Mutations in a minibinder against a DinB-like protein

The target was a DinB-like domain-containing protein from Frankia sp. QA3.

Target sequence: MKRAQTEVEESTVEQQCSECDFDASAAGVTQVAADLGLVAGRIAEHLQALPADVVRHRPGPSTWSPIEYLGHLRESMAFHRWLVERATAEETPVIPAVDPDASVAAADYRNGDLADLLGQFERRVARLRETITQLDEGRSRRTIDLDGRVVSVALVARSALHECHHHDGDIVRAGQG

Starting binder sequence: MSEKEREGVEALYELIERLKRGEISYEEALIEFYRIMYAAADEENEYPIRTRLYYIAKSLGGEFLAYIKRRSRR

Here is the predicted structure of the unmutated complex.
């Protein structure tokens, strides 16, 4: 018996991140939107508590400064929103890879304005939350081909939350060192 | 297409020619590629514009694309 040609293969993803203990397995899309708002608030609080020189300091040659993690998250929130919007408009669109190290390096966030970048991050989180809250079960099952890896919109939403949890931890650690 | 995006496309063609002539390394070209994408975009249209520029780069050079893909998987 032939396998249905429209059946989507989704990559196996760890439900718990070994580095940050993030566990997306229990979160539905509605809860993801709520949690995204909460973690974004924590990220802003952590960054605003740091001395100005600390916020721009790289603790080591292979580690971003807190403001660079913010810049990456700012990009990531818009990217995830775009993935969701593409998947609801097209059937399994192909999306090219992004190199976050190159993108962050090109943007030069260490010379950027912290308040401006925070404002951009918060606006992008709000727009992503709005997009996620409009998802129903059908739209959540739609897929994206991320450079050969097929993932669901539901996984994309959970991935955006994971990005924020993961890099909140990075920001705290980078601010300590 | 906006004027900023058109300028980005022109800059990308120039970047690829410099790379073909050996005037810059792949690492330098990668950073400049992202600078071109960043400069061409605006807050509302960032990823549509960056994706169009990515596809143009893909059409212009297989070896540079292979380098980009290898870097992005780390």
């Amino acid at each position: 018996m032939k396998r249905a040609q429209t059946e989507v293969e989704e990559s196996t993803v760890e439900q718990q991140c070994s580095e940050c203990d993030f566990d997306a397995s229990a979160a539905g899309v509605t809860q993801v939107a709520a949690d995204l708002g909460l973690v974004a608030g924590r990220i802003a609080e952590h960054l605003q508590a740091l001395p100005a020189d600390v916020v721009r300091h790289r603790p080591g040659p292979s580690t971003w400064s807190p403001i660079e993690y913010l810049g990456h998250l700012r990009e990531s929130m818009a990217f995830h929103r775009w993935l969701v919007e593409r998947a609801t408009a097209e059937e399994t669109p192909v999306i090219p890879a992004v190199d976050p190290d190159a993108s962050v390096a090109a943007a030069d966030y260490r010379n950027g304005d912290l308040a401006d970048l925070l404002g951009q991050f918060e606006r992008r989180v709000a727009r992503l939350r709005e997009t996620i809250t409009q998802l129903d079960e059908g739209r959540s099952r739609r897929t994206i081909d991320l450079d050969g890896r097929v993932v669901s919109v539901a996984l994309v939403a959970r991935s955006a939350l994971h990005e924020c949890h993961h890099h909140d931890g990075d920001i705290v650690r980078a601010g300590q060192g | 297409m906006s004027e900023k995006e058109r300028e980005g496309v022109e800059a990308l063609y120039e970047l690829i020619e410099r790379l073909k002539r050996g005037e810059i390394s792949y690492e330098e070209a990668l950073i400049e590629f992202y600078r071109i994408m960043y400069a061409a975009a605006d807050e509302e249209n960032e990823y549509p514009i960056r994706t169009r520029l990515y596809y143009i780069a893909k059409s212009l050079g297989g070896e540079f694309l292979a380098y980009i893909k290898r870097r992005s998987r780390r």

All structures and binding effects were computational predictions; nothing was measured experimentally.

The predicted effect of E46N+T51Y on binding, judged against the starting binder, was a reduction. Binder Glu46 had formed salt bridges with target Arg74 and Arg124, whereas the uncharged Asn46 held no stable contact. Tyr51 added target Ile95 to the Trp82 and Pro96 contacts of Thr51, but the binder shifted position. The lost charge pairing was a plausible cause, although the mutations were not separated.

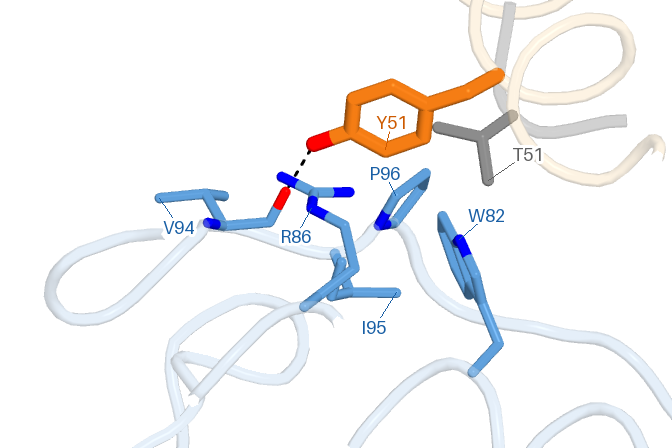
T51Y near target Trp82, Ile95 and Pro96, with the old side chain gray, the new one orange and target residues blue. The close-ups each come from a single predicted structure, whose polar contacts are dashed; the text follows the consensus of the predictions, so the two can differ.

For Y47W, the prediction was that binding rose sharply. Binder Tyr47 had hydrogen-bonded to the backbone of target Glu75 and rested against Ala78, Phe79 and Trp82. Trp47 kept these interactions, lay more closely against Glu75 and reached Val98, suggesting that the larger indole ring filled this hydrophobic site better. The mutant became the parent sequence, the basis for further mutation and comparison.

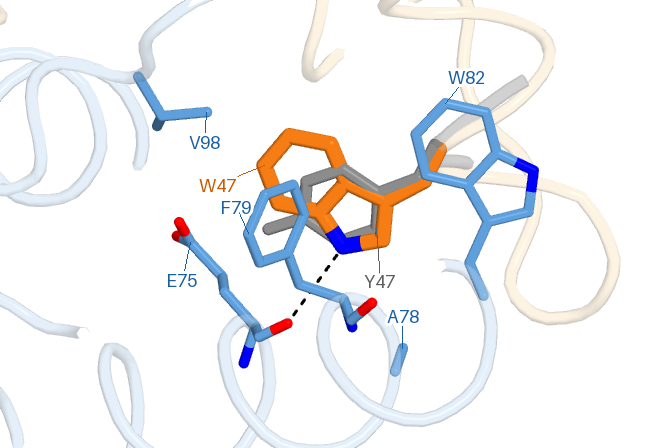
Y47W among target Glu75, Ala78, Phe79, Trp82 and Val98.

When W47Y+S72F+R73Y was introduced, predicted binding weakened greatly. Binder Tyr47 gave up target Val98. Phe72 touched only Asp99 of the target's Ala97–Asp99 stretch, along which Ser72 had lain, and Tyr73 lost the faint contact of Arg73 with target Asp147. Reversal of the tryptophan gain probably explained much of the decline.

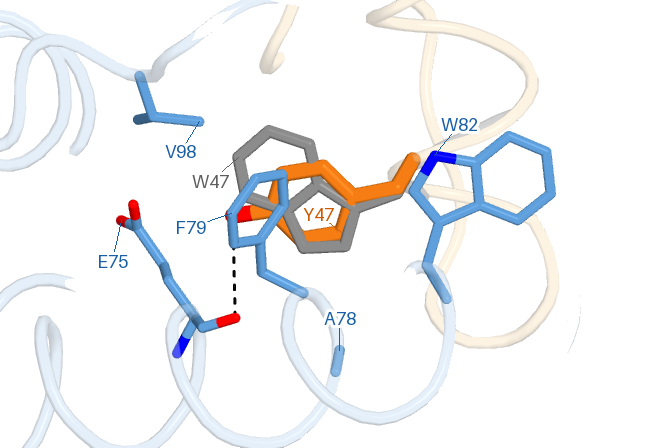
W47Y beside target Ala78, Phe79, Trp82 and Val98.

The computed effect of L30I+T51M+Y55E, relative to the parent sequence, was neutral. Binder Met51 preserved contact with target Trp82 and Pro96, while Ile30 lost target Ala102 and Glu55 lost Pro96. Those lost contacts appeared dispensable, unless methionine compensated for them. The parent sequence was retained.

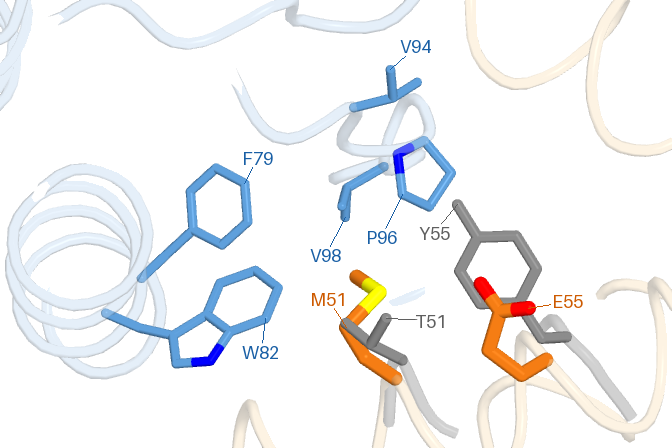
T51M and Y55E near target Trp82, Val94 and Pro96.

With Y34K+Y38S+W47F, predicted binding fell steeply, and the complex could not be modelled reliably. Binder Tyr34 had hydrogen-bonded to the target Asp99 backbone and covered Ala102 and Ser103, Tyr38 had met target Ala107 and Tyr109, and Trp47 had occupied the hydrophobic site. Removing or shrinking these rings together probably left too little anchoring.

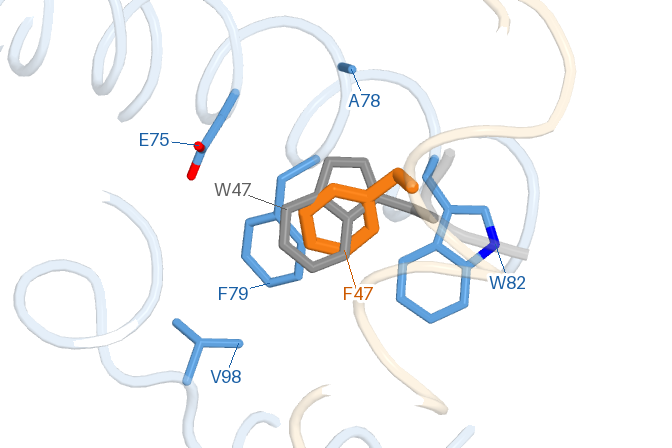
W47F with target Ala78, Phe79, Trp82 and Val98.

On introduction of Y38H+R70E, binding was predicted to improve. Binder His38 exchanged the tyrosine's contact with target Tyr109 for Ala106, kept Ala107, and hydrogen-bonded to both the backbone and side chain of Ser103. A compact polar ring seemed suited to this spot. Neither Arg70 nor Glu70 engaged the target steadily, but a contribution from the charge reversal could not be excluded. Both mutations entered the parent sequence.

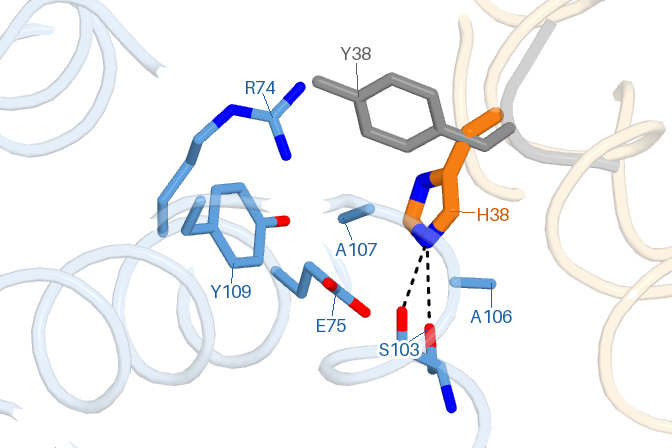
Y38H beside target Ser103, Ala106, Ala107 and Tyr109.

The modelled effect of E46D+P48I+S72F was a reduction in binding. Binder Asp46 retained the salt bridge to target Arg124 but lost Arg74, as might be expected of a shorter acid. Ile48 only grazed target Trp82, against which Pro48 had rested, while Phe72 lay against target Ala97 and Val98. Binder Glu43 also traded target Arg123 for Arg124. No single cause was isolated.

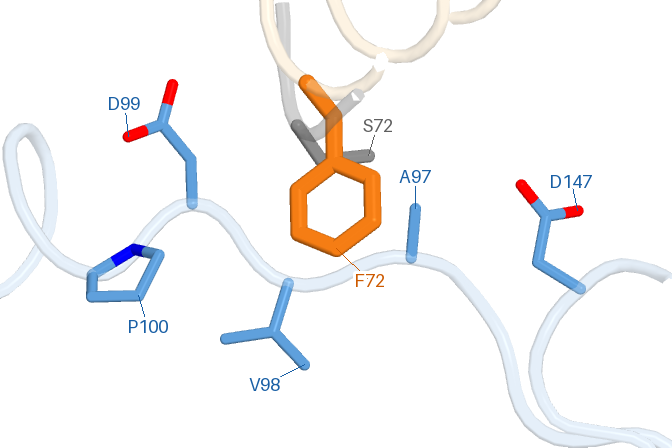
S72F near target Ala97, Val98 and Asp99.

For P48R, predicted binding was flat. Binder Arg48 made only marginal contact with target Trp82, so the closer fit of proline apparently mattered little. The mutation was not kept.

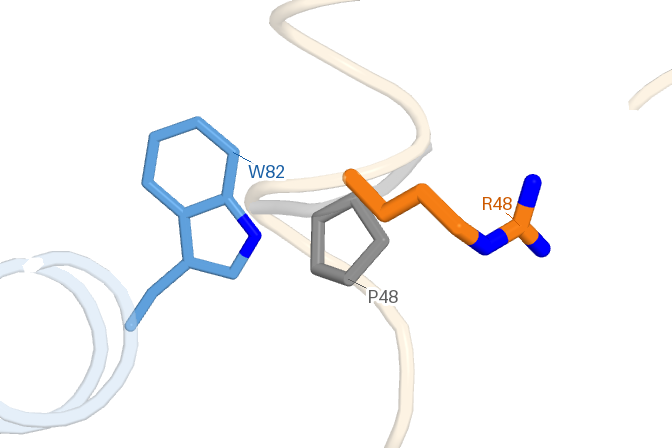
P48R next to target Trp82.

When K69R was introduced, binding was predicted to stay about the same. Binder Arg69 maintained the salt bridge to target Asp147 but lost the lysine's close packing against Ala97 and Asp147. Either positive side chain seemed adequate, and the parent sequence was unchanged.

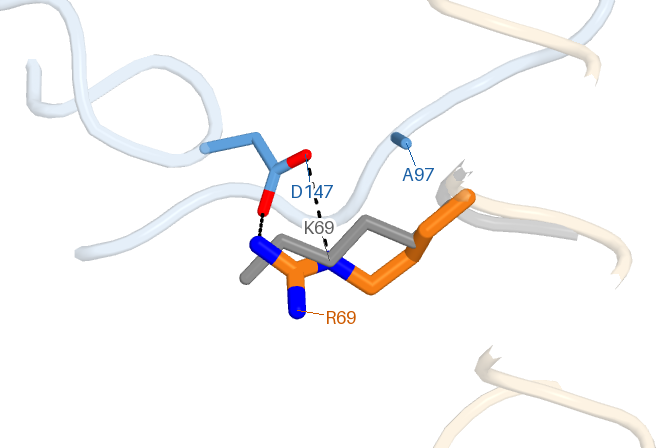
K69R with target Ala97 and Asp147.

The predicted effect of T51F+K69R+S72A was neutral. Binder Phe51 added target Phe79, Ile95 and Val98 to the threonine's contacts, Arg69 paired with target Asp147, and Ala72 settled against target Ala97–Asp99. The broader contact brought no evident benefit, and the mutant was set aside.

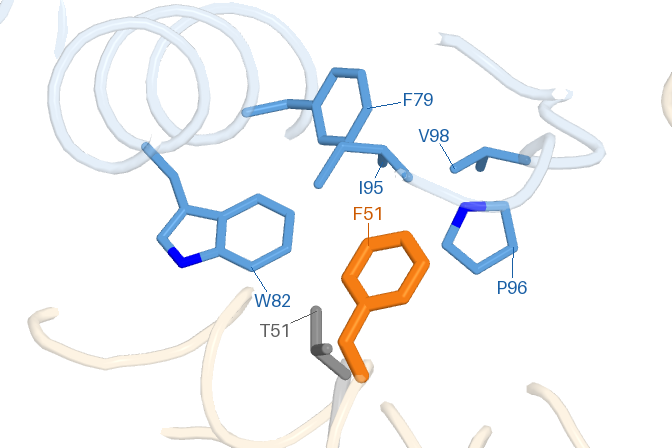
T51F among target Phe79, Trp82, Ile95, Pro96 and Val98.

With S72A alone, computed binding was flat. Binder Ser72 had only brushed target Ala97, Val98, Asp99 and Asp147, whereas the alanine methyl group sat against the Ala97–Asp99 stretch. The closer fit was not enough to displace the parent sequence.

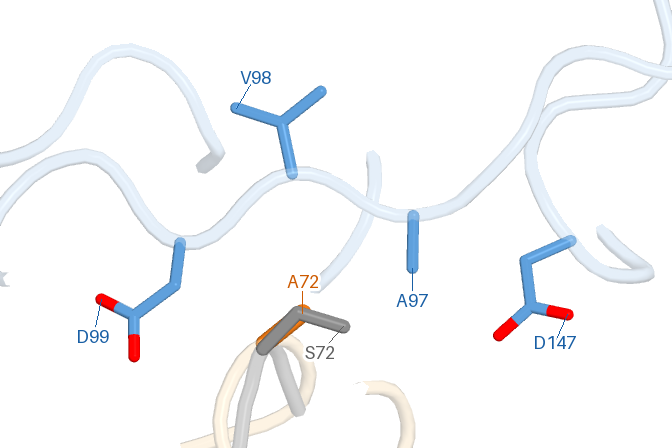
S72A near target Ala97, Val98, Asp99 and Asp147.

On introduction of I31M+Y34E+E43K, predicted binding weakened greatly. Binder Glu34 lost the tyrosine's hydrogen bond to target Asp99 and placed a negative charge near that acid. Lys43 gave up the glutamate's salt bridges to target Arg123 and Arg127, pairing with Asp116 instead. Met31 moved from target Ala102 to Ala105 while keeping Ala106. Either charge change could have been costly.

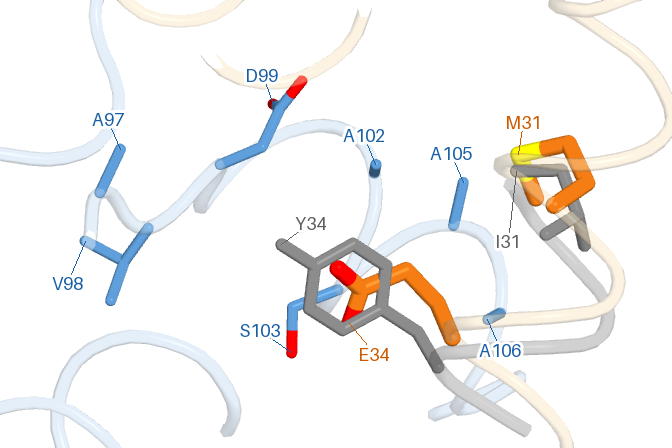
Y34E and I31M near target Asp99, Ala102, Ser103, Ala105 and Ala106.

The computed effect of R35W+E43W+S72N was a large reduction in binding. Binder Trp43 lost the salt bridges to target Arg123 and Arg127 and merely skimmed Arg124. Trp35 lost the arginine's contact with target Ala106, Asn72 found no stable partner, and the binder moved. The result was consistent with a need for an acid at position 43, without isolating it.

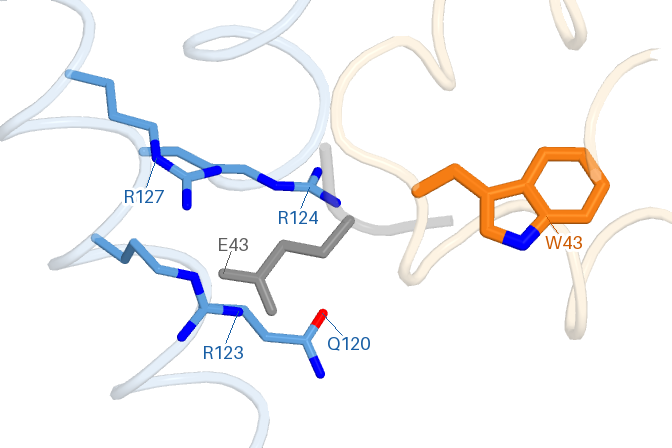
E43W beside target Gln120, Arg123, Arg124 and Arg127.

For Y34L+E43T+E46S, predicted binding dropped sharply, and no dependable bound arrangement emerged. Binder Leu34 lacked a hydroxyl to bond with target Asp99, and Thr43 and Ser46 lacked the charges that had paired with the target's arginines. These combined losses probably unsettled the interface.

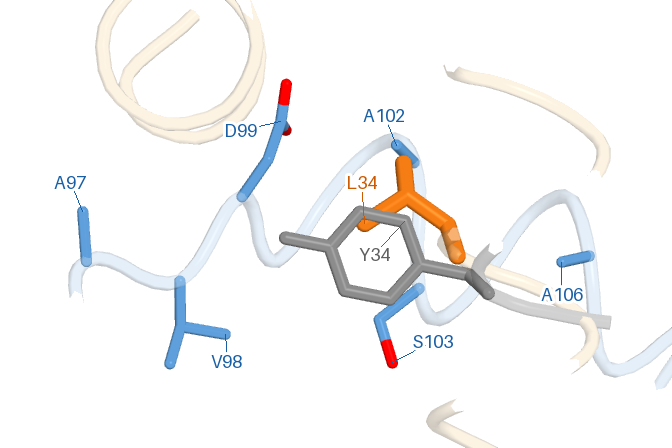
Y34L laid onto the earlier design's pose, near target Asp99, Ala102 and Ser103.

When Y34R was introduced, binding was predicted to weaken greatly. Binder Arg34 formed a salt bridge with target Asp99 but lost the backbone hydrogen bond and the contact with Ser103. The binder shifted, drawing its Leu30 and Ile31 away from target Ala102. This single mutation suggested that the tyrosine's ring and hydroxyl seated the second helix in a way that a complementary charge could not.

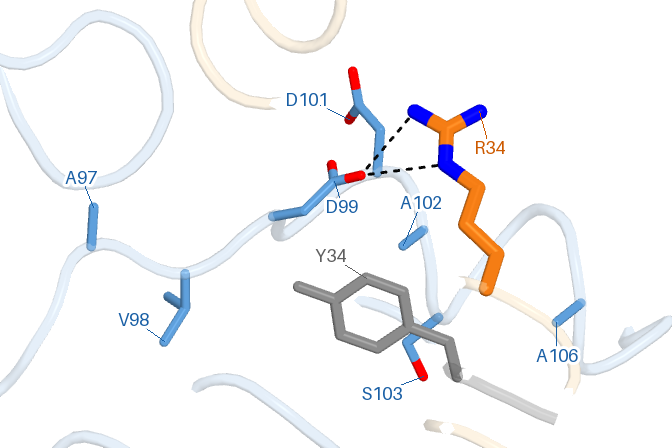
Y34R near target Asp99, Ala102 and Ser103.

The predicted effect of A29G+K69R+S72A on binding was an improvement. Binder Arg69 again paired with target Asp147, Ala72 lay against target Ala97–Asp99, and Glu43 gained contact with target Gln120. Neither Ala29 nor Gly29 touched the target steadily. Because K69R and S72A had been neutral singly and together with T51F, the contacts did not clearly explain the gain, and A29G was never tested alone. This mutant became the parent sequence.

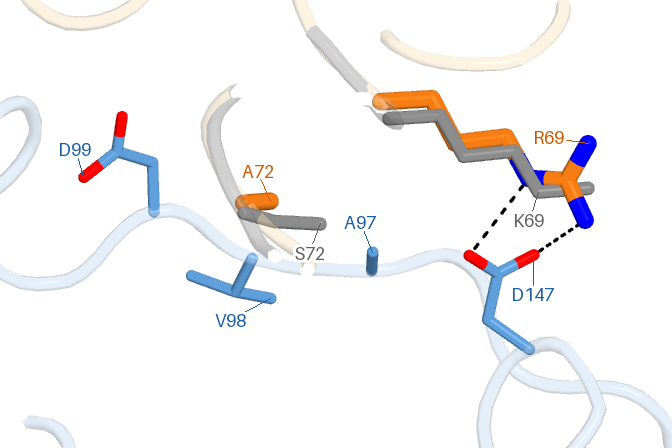
S72A and K69R with target Ala97, Val98, Asp99 and Asp147.

With E46Y, modelled binding fell steeply. Binder Tyr46 lost the salt bridges to target Arg74 and Arg124 and only brushed Glu75 and Ser103. Although Glu46 had sat close to the like-charged target Glu75, its pairing with the arginines apparently outweighed that repulsion, in line with the declines in the mutants carrying Asn46, Asp46 or Ser46.

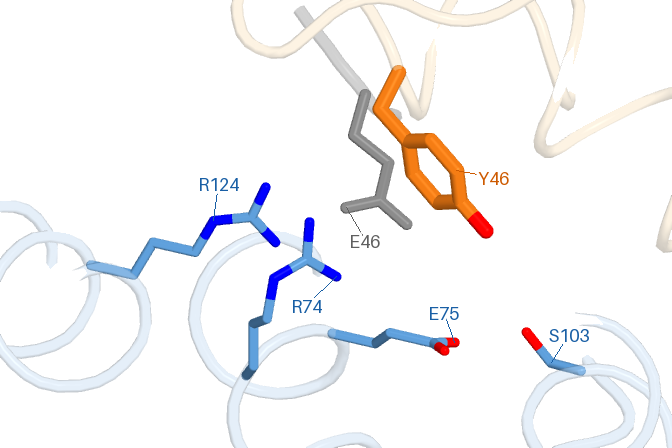
E46Y among target Arg74, Glu75, Ser103 and Arg124.

On introduction of T51F+E63D, predicted binding stayed about the same. Binder Phe51 again extended to target Phe79, Ile95 and Val98, while neither Glu63 nor Asp63 made a lasting contact. Extra hydrophobic bulk at position 51 again gave no apparent return, and the parent sequence was retained.

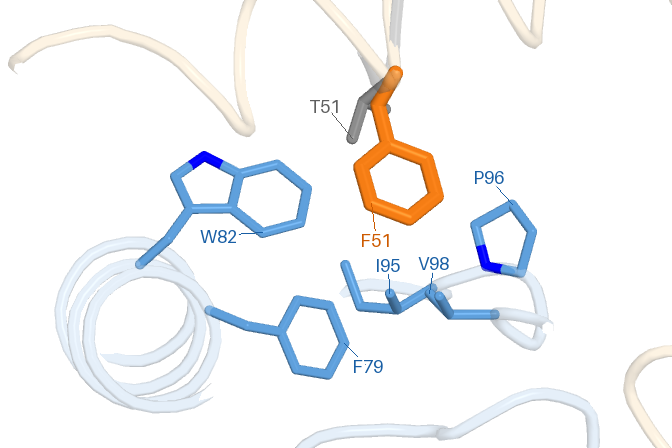
T51F beside target Phe79, Trp82, Ile95, Pro96 and Val98.

The best design overall carried A29G+Y38H+Y47W+K69R+R70E+S72A. It was predicted to bind far better than the starting binder, and its interface was modelled with confidence.

Final binder sequence: MSEKEREGVEALYELIERLKRGEISYEEGLIEFYRIMHAAADEENEWPIRTRLYYIAKSLGGEFLAYIRERARR

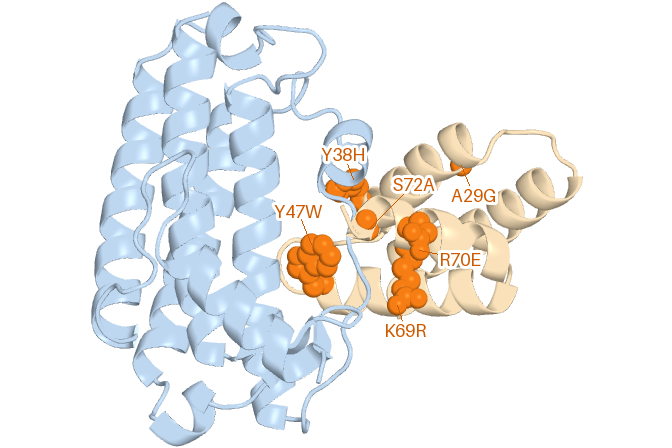
The final complex, with the target pale blue, the binder pale orange and side chains that differ from the start as orange spheres.

Overall, the predictions favored a binder with aromatic anchors at positions 47 and 34 and acids facing the target's arginines. Tryptophan suited position 47, in the site lined by target Ala78, Phe79, Trp82 and Val98, and tyrosine suited position 34, covering target Ala102 and Ser103 and bonding to the Asp99 backbone. Position 46 called for glutamate, long enough to reach both target Arg74 and Arg124. Glutamate at 43, near target Arg123, and histidine at 38, bonded to target Ser103, were also favored, though only on evidence from combined mutations. Binder Glu44 and Arg50 paired with target Arg127 and Glu75, respectively, but were never varied.

The predictions were more permissive elsewhere in the binder, accepting proline or arginine at 48, threonine, methionine or phenylalanine at 51, lysine or arginine at 69, and serine or alanine at 72. They argued against replacing Tyr34, shrinking Trp47, shortening Glu46 or removing the negative charge at 43 or 46, and they showed that added contacts alone did not guarantee stronger computed binding.